Recognition of a DUF424 domain-containing protein by an antibody Fv

An exposed protein strand offers backbone groups that need precisely placed hydrogen-bond partners, while nonpolar side chains nearby ask for a match in shape. This site on a DUF424 domain-containing protein from Euryarchaeota posed both problems to an antibody Fv. All structures and binding effects described here were predicted by a model, and none was measured.

Target sequence: MEEMRDTMYLKVHRIRGEVMVAVCDSELLGKTFDEGALSLTVEEAFFGEEVATVREVAEALAGASIANMVGEKAVACGIETKCIDGRNILKIDGVPTAQMVRM

Starting design: VH: QVQLQESGAGLVKPSETLSLTCGVAGGSILLGYSSWIRQPPGKGLEWIGEISYFGLITYNPSLKSRVTISVDTSKSQFSLKLSSVTAADTAVYYCARTSEERLDERYFQYWGQGTLVTVSS VL: DIQMTQSPSILSASVGDRVTITCRASQSISNNLAWYQQKPGKAPTLVIYDASTLQSGVPSRFSGTESGTEFTLTISSLQPDDFATYYCQQYYSYPLTFGQGTKLEIK

Folding the sequences together gives this model.
Amino acid sequence: MEEMRDTMYLKVHRIRGEVMVAVCDSELLGKTFDEGALSLTVEEAFFGEEVATVREVAEALAGASIANMVGEKAVACGIETKCIDGRNILKIDGVPTAQMVRM
Amino acid sequence: QVQLQESGAGLVKPSETLSLTCGVAGGSILLGYSSWIRQPPGKGLEWIGEISYFGLITYNPSLKSRVTISVDTSKSQFSLKLSSVTAADTAVYYCARTSEERLDERYFQYWGQGTLVTVSS
Amino acid sequence: DIQMTQSPSILSASVGDRVTITCRASQSISNNLAWYQQKPGKAPTLVIYDASTLQSGVPSRFSGTESGTEFTLTISSLQPDDFATYYCQQYYSYPLTFGQGTKLEIK
């Protein structure tokens, strides 16, 4: 796996004491994926433009109350850190996405 | 207290696009799911679709071809567009949100007051 | 799609009556069922979630039960404020669906 800094975007939102982490593969930002009755837009306002290393993503996911991951690399980080397991992944137009809620 | 308020035009001409916005106050649009639900006069409730805070939308398949739902987290708002309307789309439109404490549960704890949209020439 | 069928469509009752409204799901939905009350000209309000859990602020005369795919809303002693239309809603799978409603009216 590539460990390059520019492979993922990471944004952390803090809401009423909860830590919400948004992670996406860098090439997916701003794109929309449609399949059947589902639509997903990887919005800049939520996923941000700040690149992060795999280590930074893993640390953020470990501290998260809520996490949203879009793309193969982002979801792989979620699996590696045990934030999610492989059974909780939704694919939209071939793009994997997953959510974790610890609240 | 979480409060929801629908806004938008109450009269829409046939074949045009119905457009509504729901403002979220007293809660966080970044927690839970936001839905549009409609009720034709004297009839039951129909779920139109939902949007998550991160942009995942699930539409009612019966309306998918004509519906667009969106969220603007910076304005604490989510919106509905329904294209190519006919008289059958005349209804009270509600915005509704799930619990902010039980994020995976798709029952609607919070409702706007509703807005009537009439489709008439 | 999971169809929710309510019965009866209209129920006439008097203050003090015990009333029961039924909702049947077309397949298993676990306990993922909510009940709503709607008064004329108003938005629905949540009464029960998880089939039997009372929403905060709802009077204790309301209760919910489930048996298989059949769900029941009971009002043990009907009050004037309870005359309304009641809807069940499943949230087990998409699309989210409502029953057609039960209008509870004064006899």

Binder residues are marked HC (heavy chain) or LC (light chain), and unmarked residues belong to the target. Numbering is sequential along each chain and follows no antibody scheme. The starting design paired the backbone of HC G55, HC I57 and HC Y59 with that of T41, S39 and A37. Each trial altered the template, meaning the best design up to that point.

The first trial combined HC L30I and HC E100Q. The leucine, in the first HC binding loop, lay against H13, I15 and F46, and the glutamate, in the third, formed a salt bridge with R16. With these mutations, the binder was predicted to hold the target less tightly. Isoleucine kept the same partners but glutamine only grazed R16, suggesting that the lost charge pair was the cost.

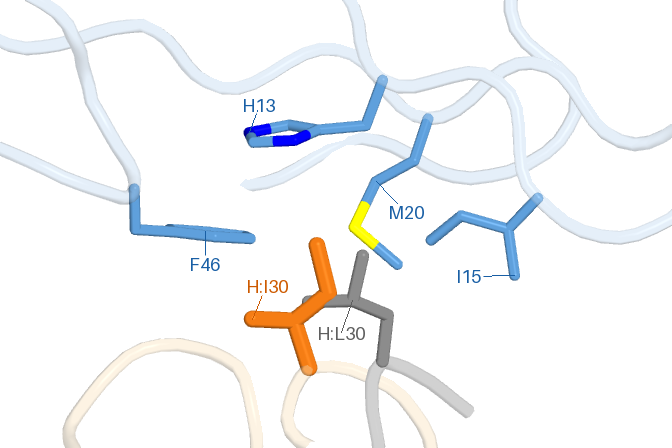
HC L30I is shown beside H13, I15 and F46, with the old side chain gray, the new one orange and target residues blue. In every panel, a dashed line is a polar contact in that particular model; only those that persist from model to model count as bonds in the text.

The second trial made HC S28G, at a first-loop serine that brushed I15, and HC E100V, at the partner of R16. The variant was expected to show far weaker binding than the template. It could not be placed reliably on the target, so its contacts were unknown, though valine cannot form a salt bridge.

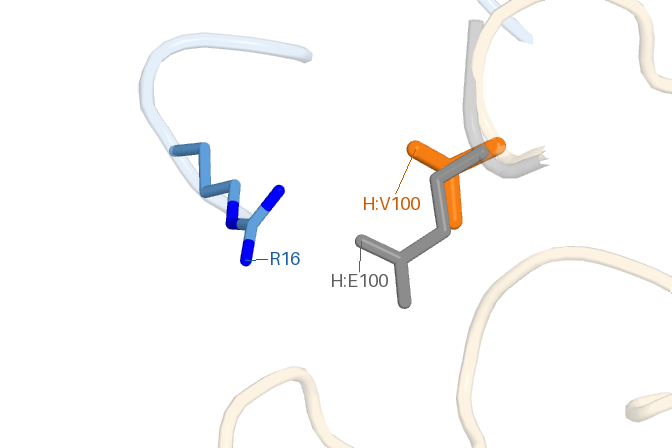
HC E100V is shown with R16.

The third trial paired HC E100V, again opposite R16, with HC Y59T, at a second-loop residue whose backbone bonded to A37. In predicted binding, the template had a large advantage. Again no dependable complex emerged, and suspicion fell on the shared valine, although it was never tried alone.

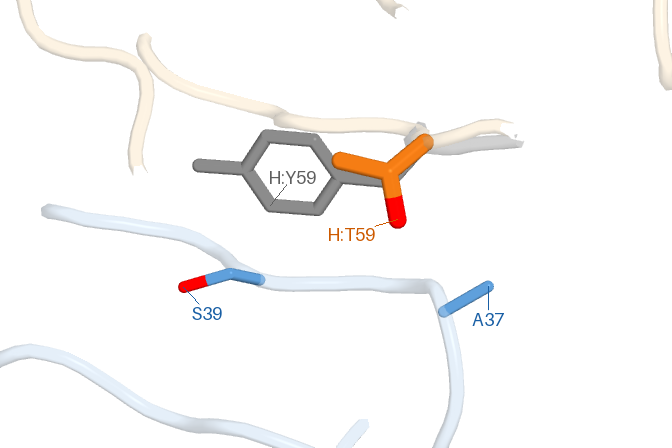
HC Y59T is shown with A37 and S39.

The fourth trial introduced HC L30E, at the leucine touching H13, I15 and F46, and HC Q109A, at a third-loop residue without a lasting contact. Recognition was predicted to improve, and the variant became the template. Of those partners HC E30 kept only I15, and the alanine engaged nothing, so the contacts did not explain the gain.

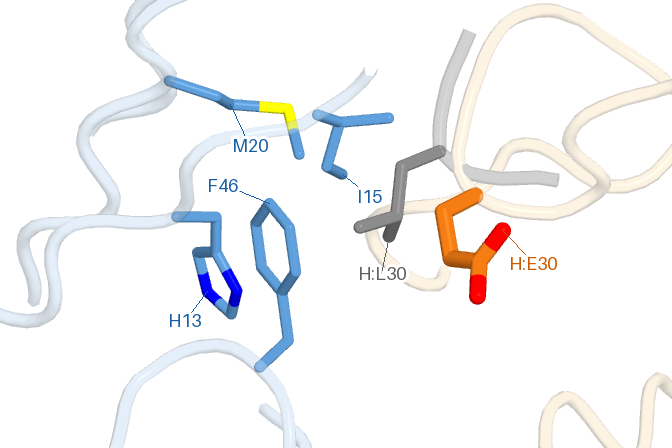
HC L30E is shown with H13, I15 and F46.

The fifth trial made HC Y53A and HC E105K. The second-loop tyrosine rested on M20, F46, I66 and N68, while the third-loop glutamate had no regular partner. The modelled association seemed to improve, and both mutations were carried forward. Alanine retained only F46 and lysine stayed free, but HC F54 exchanged Q99 for F47 and HC L56 reached L90. A smaller residue may have let the loop settle differently, though the charge reversal could also have contributed.

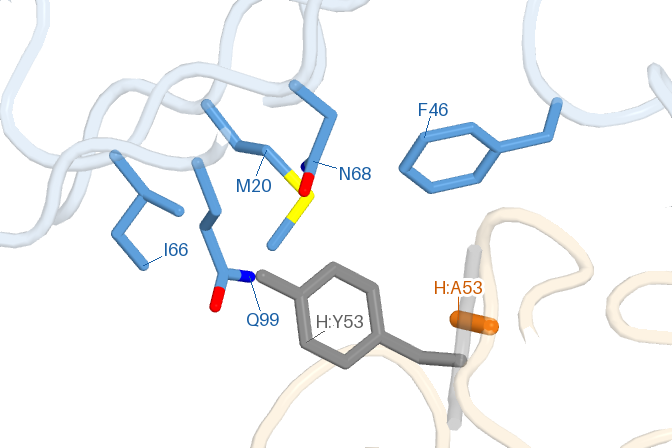
HC Y53A is shown with M20, F46, I66 and N68.

The sixth trial restored two starting residues through HC E30L and HC A53Y, where glutamate touched I15 and M20 and alanine touched F46. The binder appeared in the model to bind less tightly. Leucine met I15 and F46 and tyrosine covered M20, F46 and I66, but the neighboring contacts with F47 and L90 vanished. Because HC K105 and HC A109 remained, at least one of the reverted positions evidently mattered.

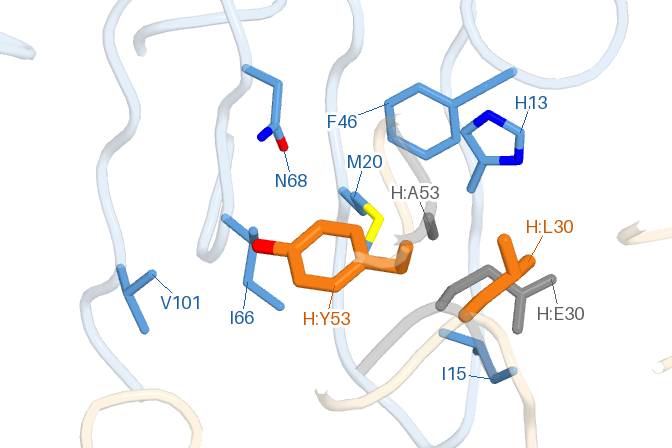
HC A53Y and HC E30L are shown with I15, M20, F46 and I66.

The seventh trial repeated HC A53Y, beside F46, with HC L103I, at a third-loop leucine lying on I66, V101 and M103. Binding was expected to be on par with the template, which was retained. Isoleucine kept those partners, and tyrosine regained its broad packing and hydrogen-bonded to N68 and Q99. These gains perhaps offset contacts lost elsewhere with I15, F47 and L90.

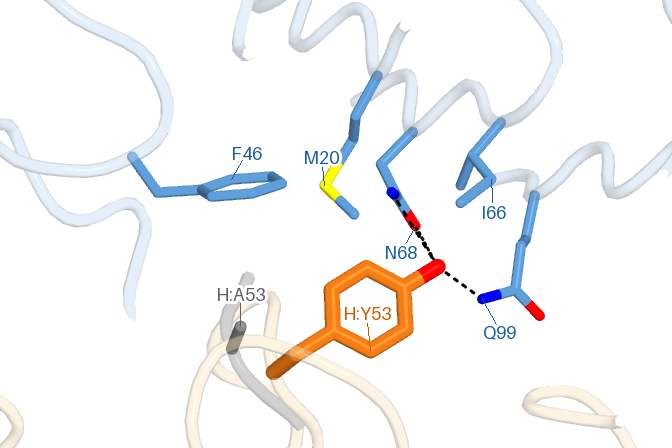
HC A53Y is shown with M20, F46, N68 and Q99.

The eighth trial made HC F54H and HC G55I in the second loop. Phenylalanine leaned on F46, F47 and N68, and glycine bonded to the T41 backbone. The computed binding comparison favored the template. Histidine kept F46 and hydrogen-bonded to E43, while isoleucine preserved the backbone bond and met L40, F46, F47 and N68. HC L56 lost L90. The isoleucine may have been a poor substitute for the ring on that surface.

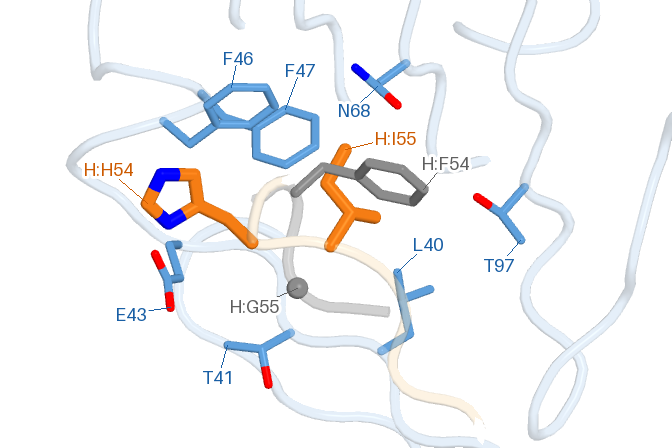
HC G55I and HC F54H are shown with T41, E43, F46 and F47.

The ninth trial combined HC S28V, at the serine skimming I15 and R16, with HC L56W, at the second-loop leucine seated against L40 and L90. Recognition was predicted to deteriorate sharply. No trustworthy arrangement was obtained, but tryptophan was plausibly too bulky for the leucine's place.

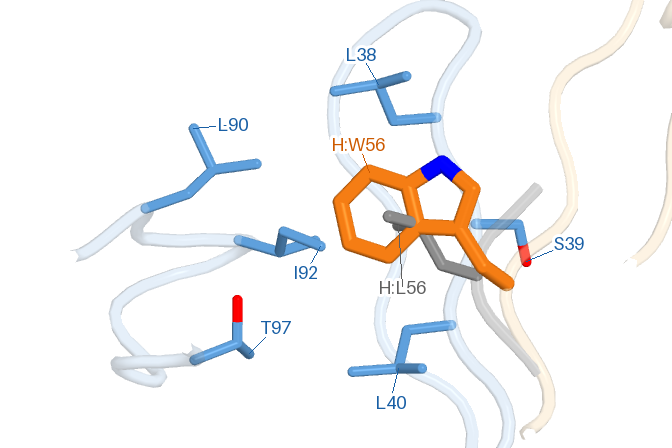
HC L56W is shown with L40, L90 and I92.

The tenth trial made HC L31I and HC L56S, replacing a first-loop leucine on I15 and the leucine on L40 and L90. The modelled association seemed to deteriorate greatly. The binder's position was left uncertain. A small polar serine would probably leave the nonpolar patch uncovered, although either mutation could have been responsible.

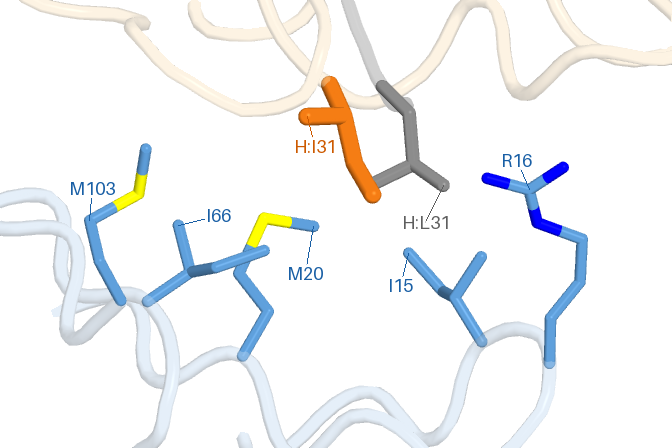
HC L31I is shown with I15, M20 and I66.

The eleventh trial joined HC L103P, at the leucine on I66, V101 and M103, to LC Y94H, at a third-loop LC tyrosine with no persistent contact. The binder was predicted to hold the target more tightly, and this became the template. Proline kept V101 and M103, HC D104 gained V101, and histidine remained unengaged. Proline restricts the backbone and may have steadied the loop, but its effect was not isolated.

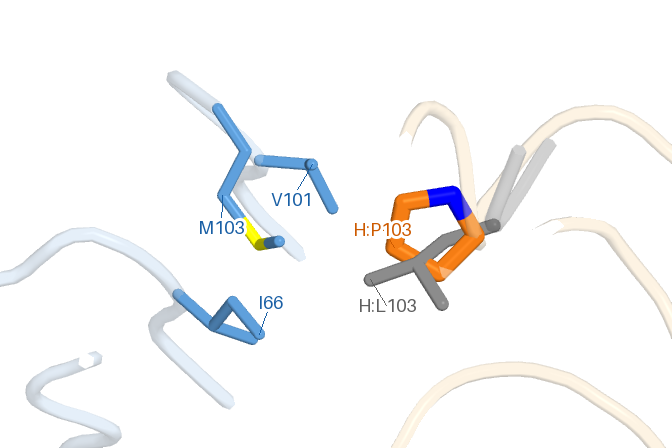
HC L103P is shown with I66, V101 and M103.

The twelfth trial made HC G55T and HC Y59F, at residues paired with the backbone of T41 and A37. The variant was expected to bind more weakly than the template. Both pairings survived and threonine added a bond to the T41 backbone, so the contacts gave no explanation. The loop may have preferred a conformation most accessible to glycine.

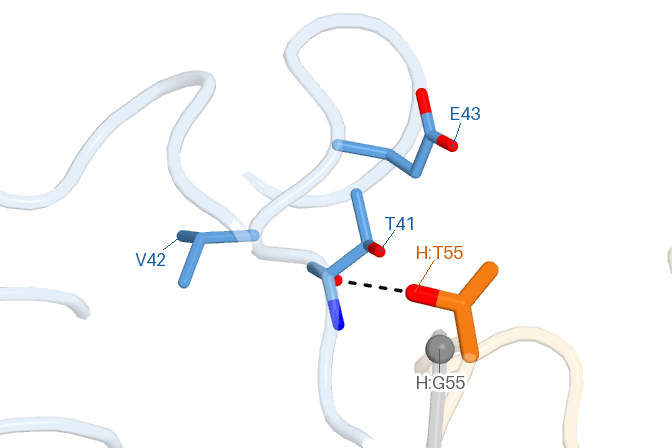
HC G55T is shown with T41, V42 and E43.

The thirteenth trial introduced HC E30M and HC T58M, where glutamate touched I15 and the second-loop threonine touched L38. Predicted binding was about a tie, and the template stood. HC M30 added H13 and F46, and HC M58 added A37, suggesting that wider coverage here offered little in itself.

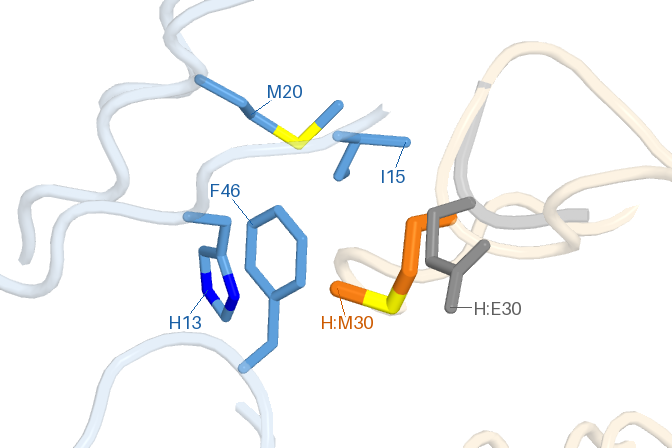
HC E30M is shown with H13, I15 and F46.

The fourteenth trial made HC E30A and HC L31F, at two residues resting on I15. Recognition was predicted to worsen greatly. Alanine stayed on I15, whereas phenylalanine lay against I66 instead. Together with the tenth trial, this hinted that HC L31 had a particular fit, though neither trial changed it alone.

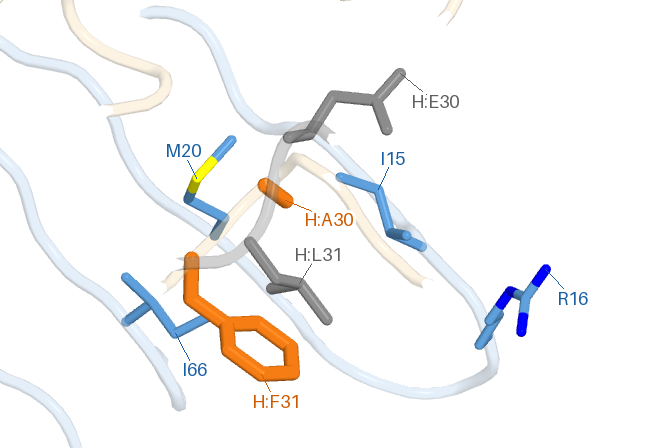
HC L31F and HC E30A are shown with I15, M20 and I66.

The fifteenth trial combined HC F54L, at the ring then touching F46 and N68, with HC G55N, at the glycine paired with T41. The computed association seemed to weaken severely. Yet leucine contacted F46, F47 and N68, and asparagine kept the backbone bond while adding a hydrogen bond to E43. The likely cost was the loss of aromatic shape, of glycine's freedom, or of both.

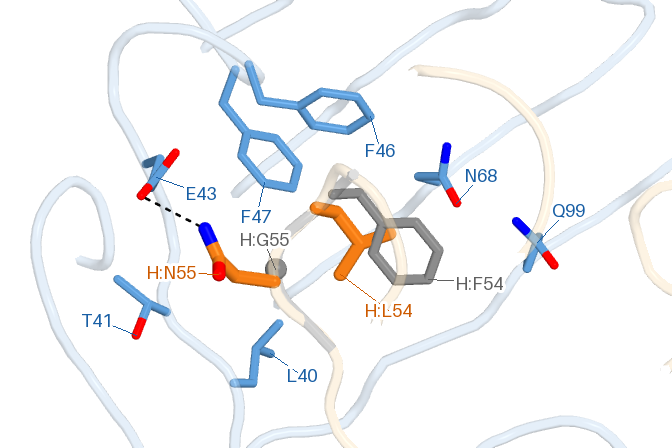
HC F54L and HC G55N are shown with T41, E43, F46 and N68.

The sixteenth trial made HC G26Q, at a first-loop glycine without a stable contact, and HC D104S, at the third-loop aspartate against V101. The binder appeared in the model to bind far less tightly. Neither new residue engaged the target. Losing the V101 contact may have mattered, as may a change in the shape of either loop.

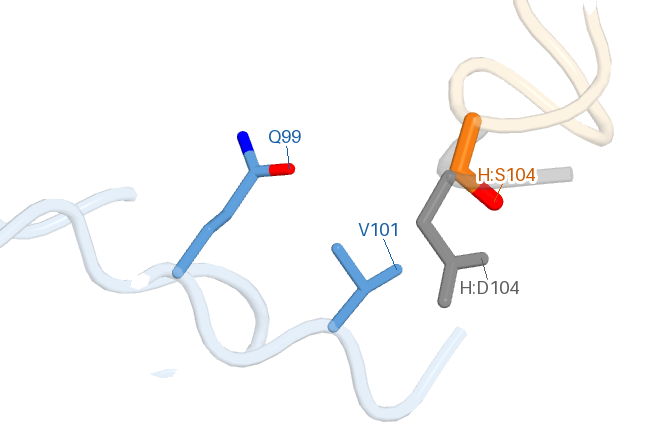
HC D104S is shown with Q99 and V101.

The seventeenth trial paired HC L56I, at the leucine on L40 and L90, with HC P103T, at the proline on V101 and M103. Far weaker binding than the template's was expected. Isoleucine only skimmed its surroundings and threonine held no contact, while HC D104 left V101 and HC Y33 lost a hydrogen bond to Q99. HC D72 also approached the like-charged E43. Both nonpolar anchors had apparently loosened.

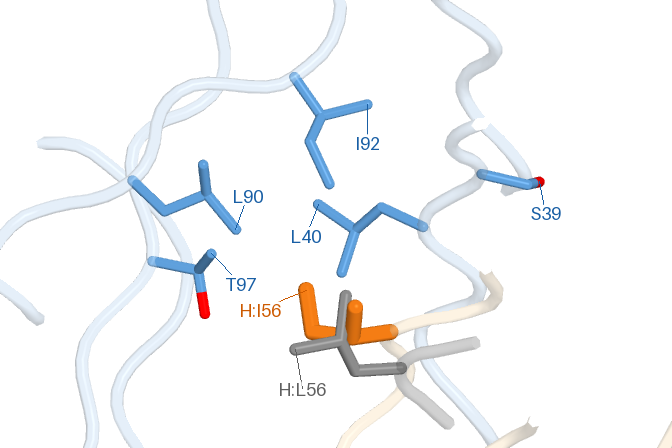
HC L56I is shown with L40, L90 and I92.

The eighteenth trial made LC T53S and LC Y92N, in the second and third LC loops, where neither residue had a steady partner. In predicted binding neither design had a clear advantage, and the template was kept. The new residues also stayed off the target, which probably explained the tie.

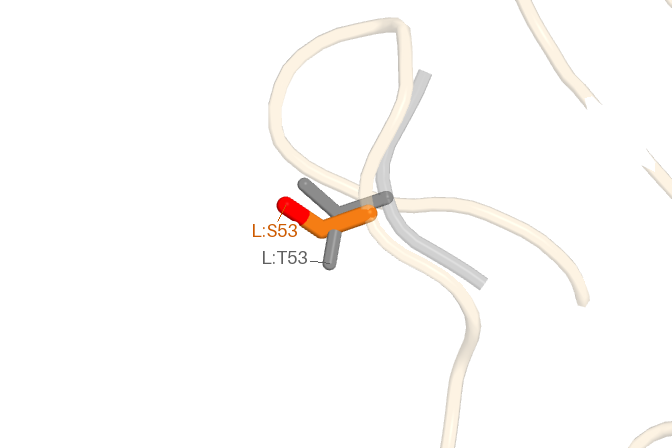
LC T53S is shown with no target residue near enough to be drawn.

The best design overall came from the eleventh trial and carried HC L30E, HC Y53A, HC L103P, HC E105K, HC Q109A and LC Y94H. It was predicted to bind far better than the starting design, with a confidently modelled interface.

Final design: VH: QVQLQESGAGLVKPSETLSLTCGVAGGSIELGYSSWIRQPPGKGLEWIGEISAFGLITYNPSLKSRVTISVDTSKSQFSLKLSSVTAADTAVYYCARTSEERPDKRYFAYWGQGTLVTVSS VL: DIQMTQSPSILSASVGDRVTITCRASQSISNNLAWYQQKPGKAPTLVIYDASTLQSGVPSRFSGTESGTEFTLTISSLQPDDFATYYCQQYYSHPLTFGQGTKLEIK

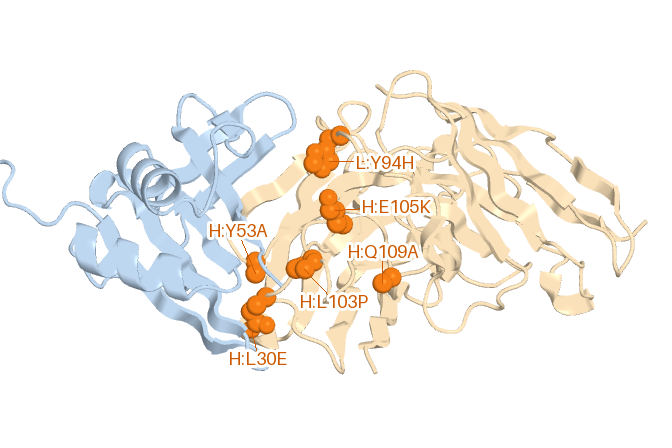
The final complex is shown with the target pale blue, the binder pale orange and the side chains that differ from the start as orange spheres.

The predictions favored a binder that ran its second HC loop along A37, S39 and T41, backbone to backbone, with glycine at HC 55, phenylalanine at HC 54 against F46 and N68, and leucine at HC 56 against L40 and L90. Around this core they favored leucine at HC 31 on I15, a negative charge at HC 100 facing R16, proline at HC 103 over V101 and M103, and aspartate at HC 104 beside V101. Glutamate at HC 30 and alanine at HC 53 served well, although both positions accepted a larger nonpolar or aromatic residue in some combinations. Since every mutation had a companion, these preferences remained inferences. The changes to avoid, as the predictions had it, were neutralizing HC E100, giving HC G55 a side chain, and reshaping the closely fitted HC L31, HC F54 or HC L56.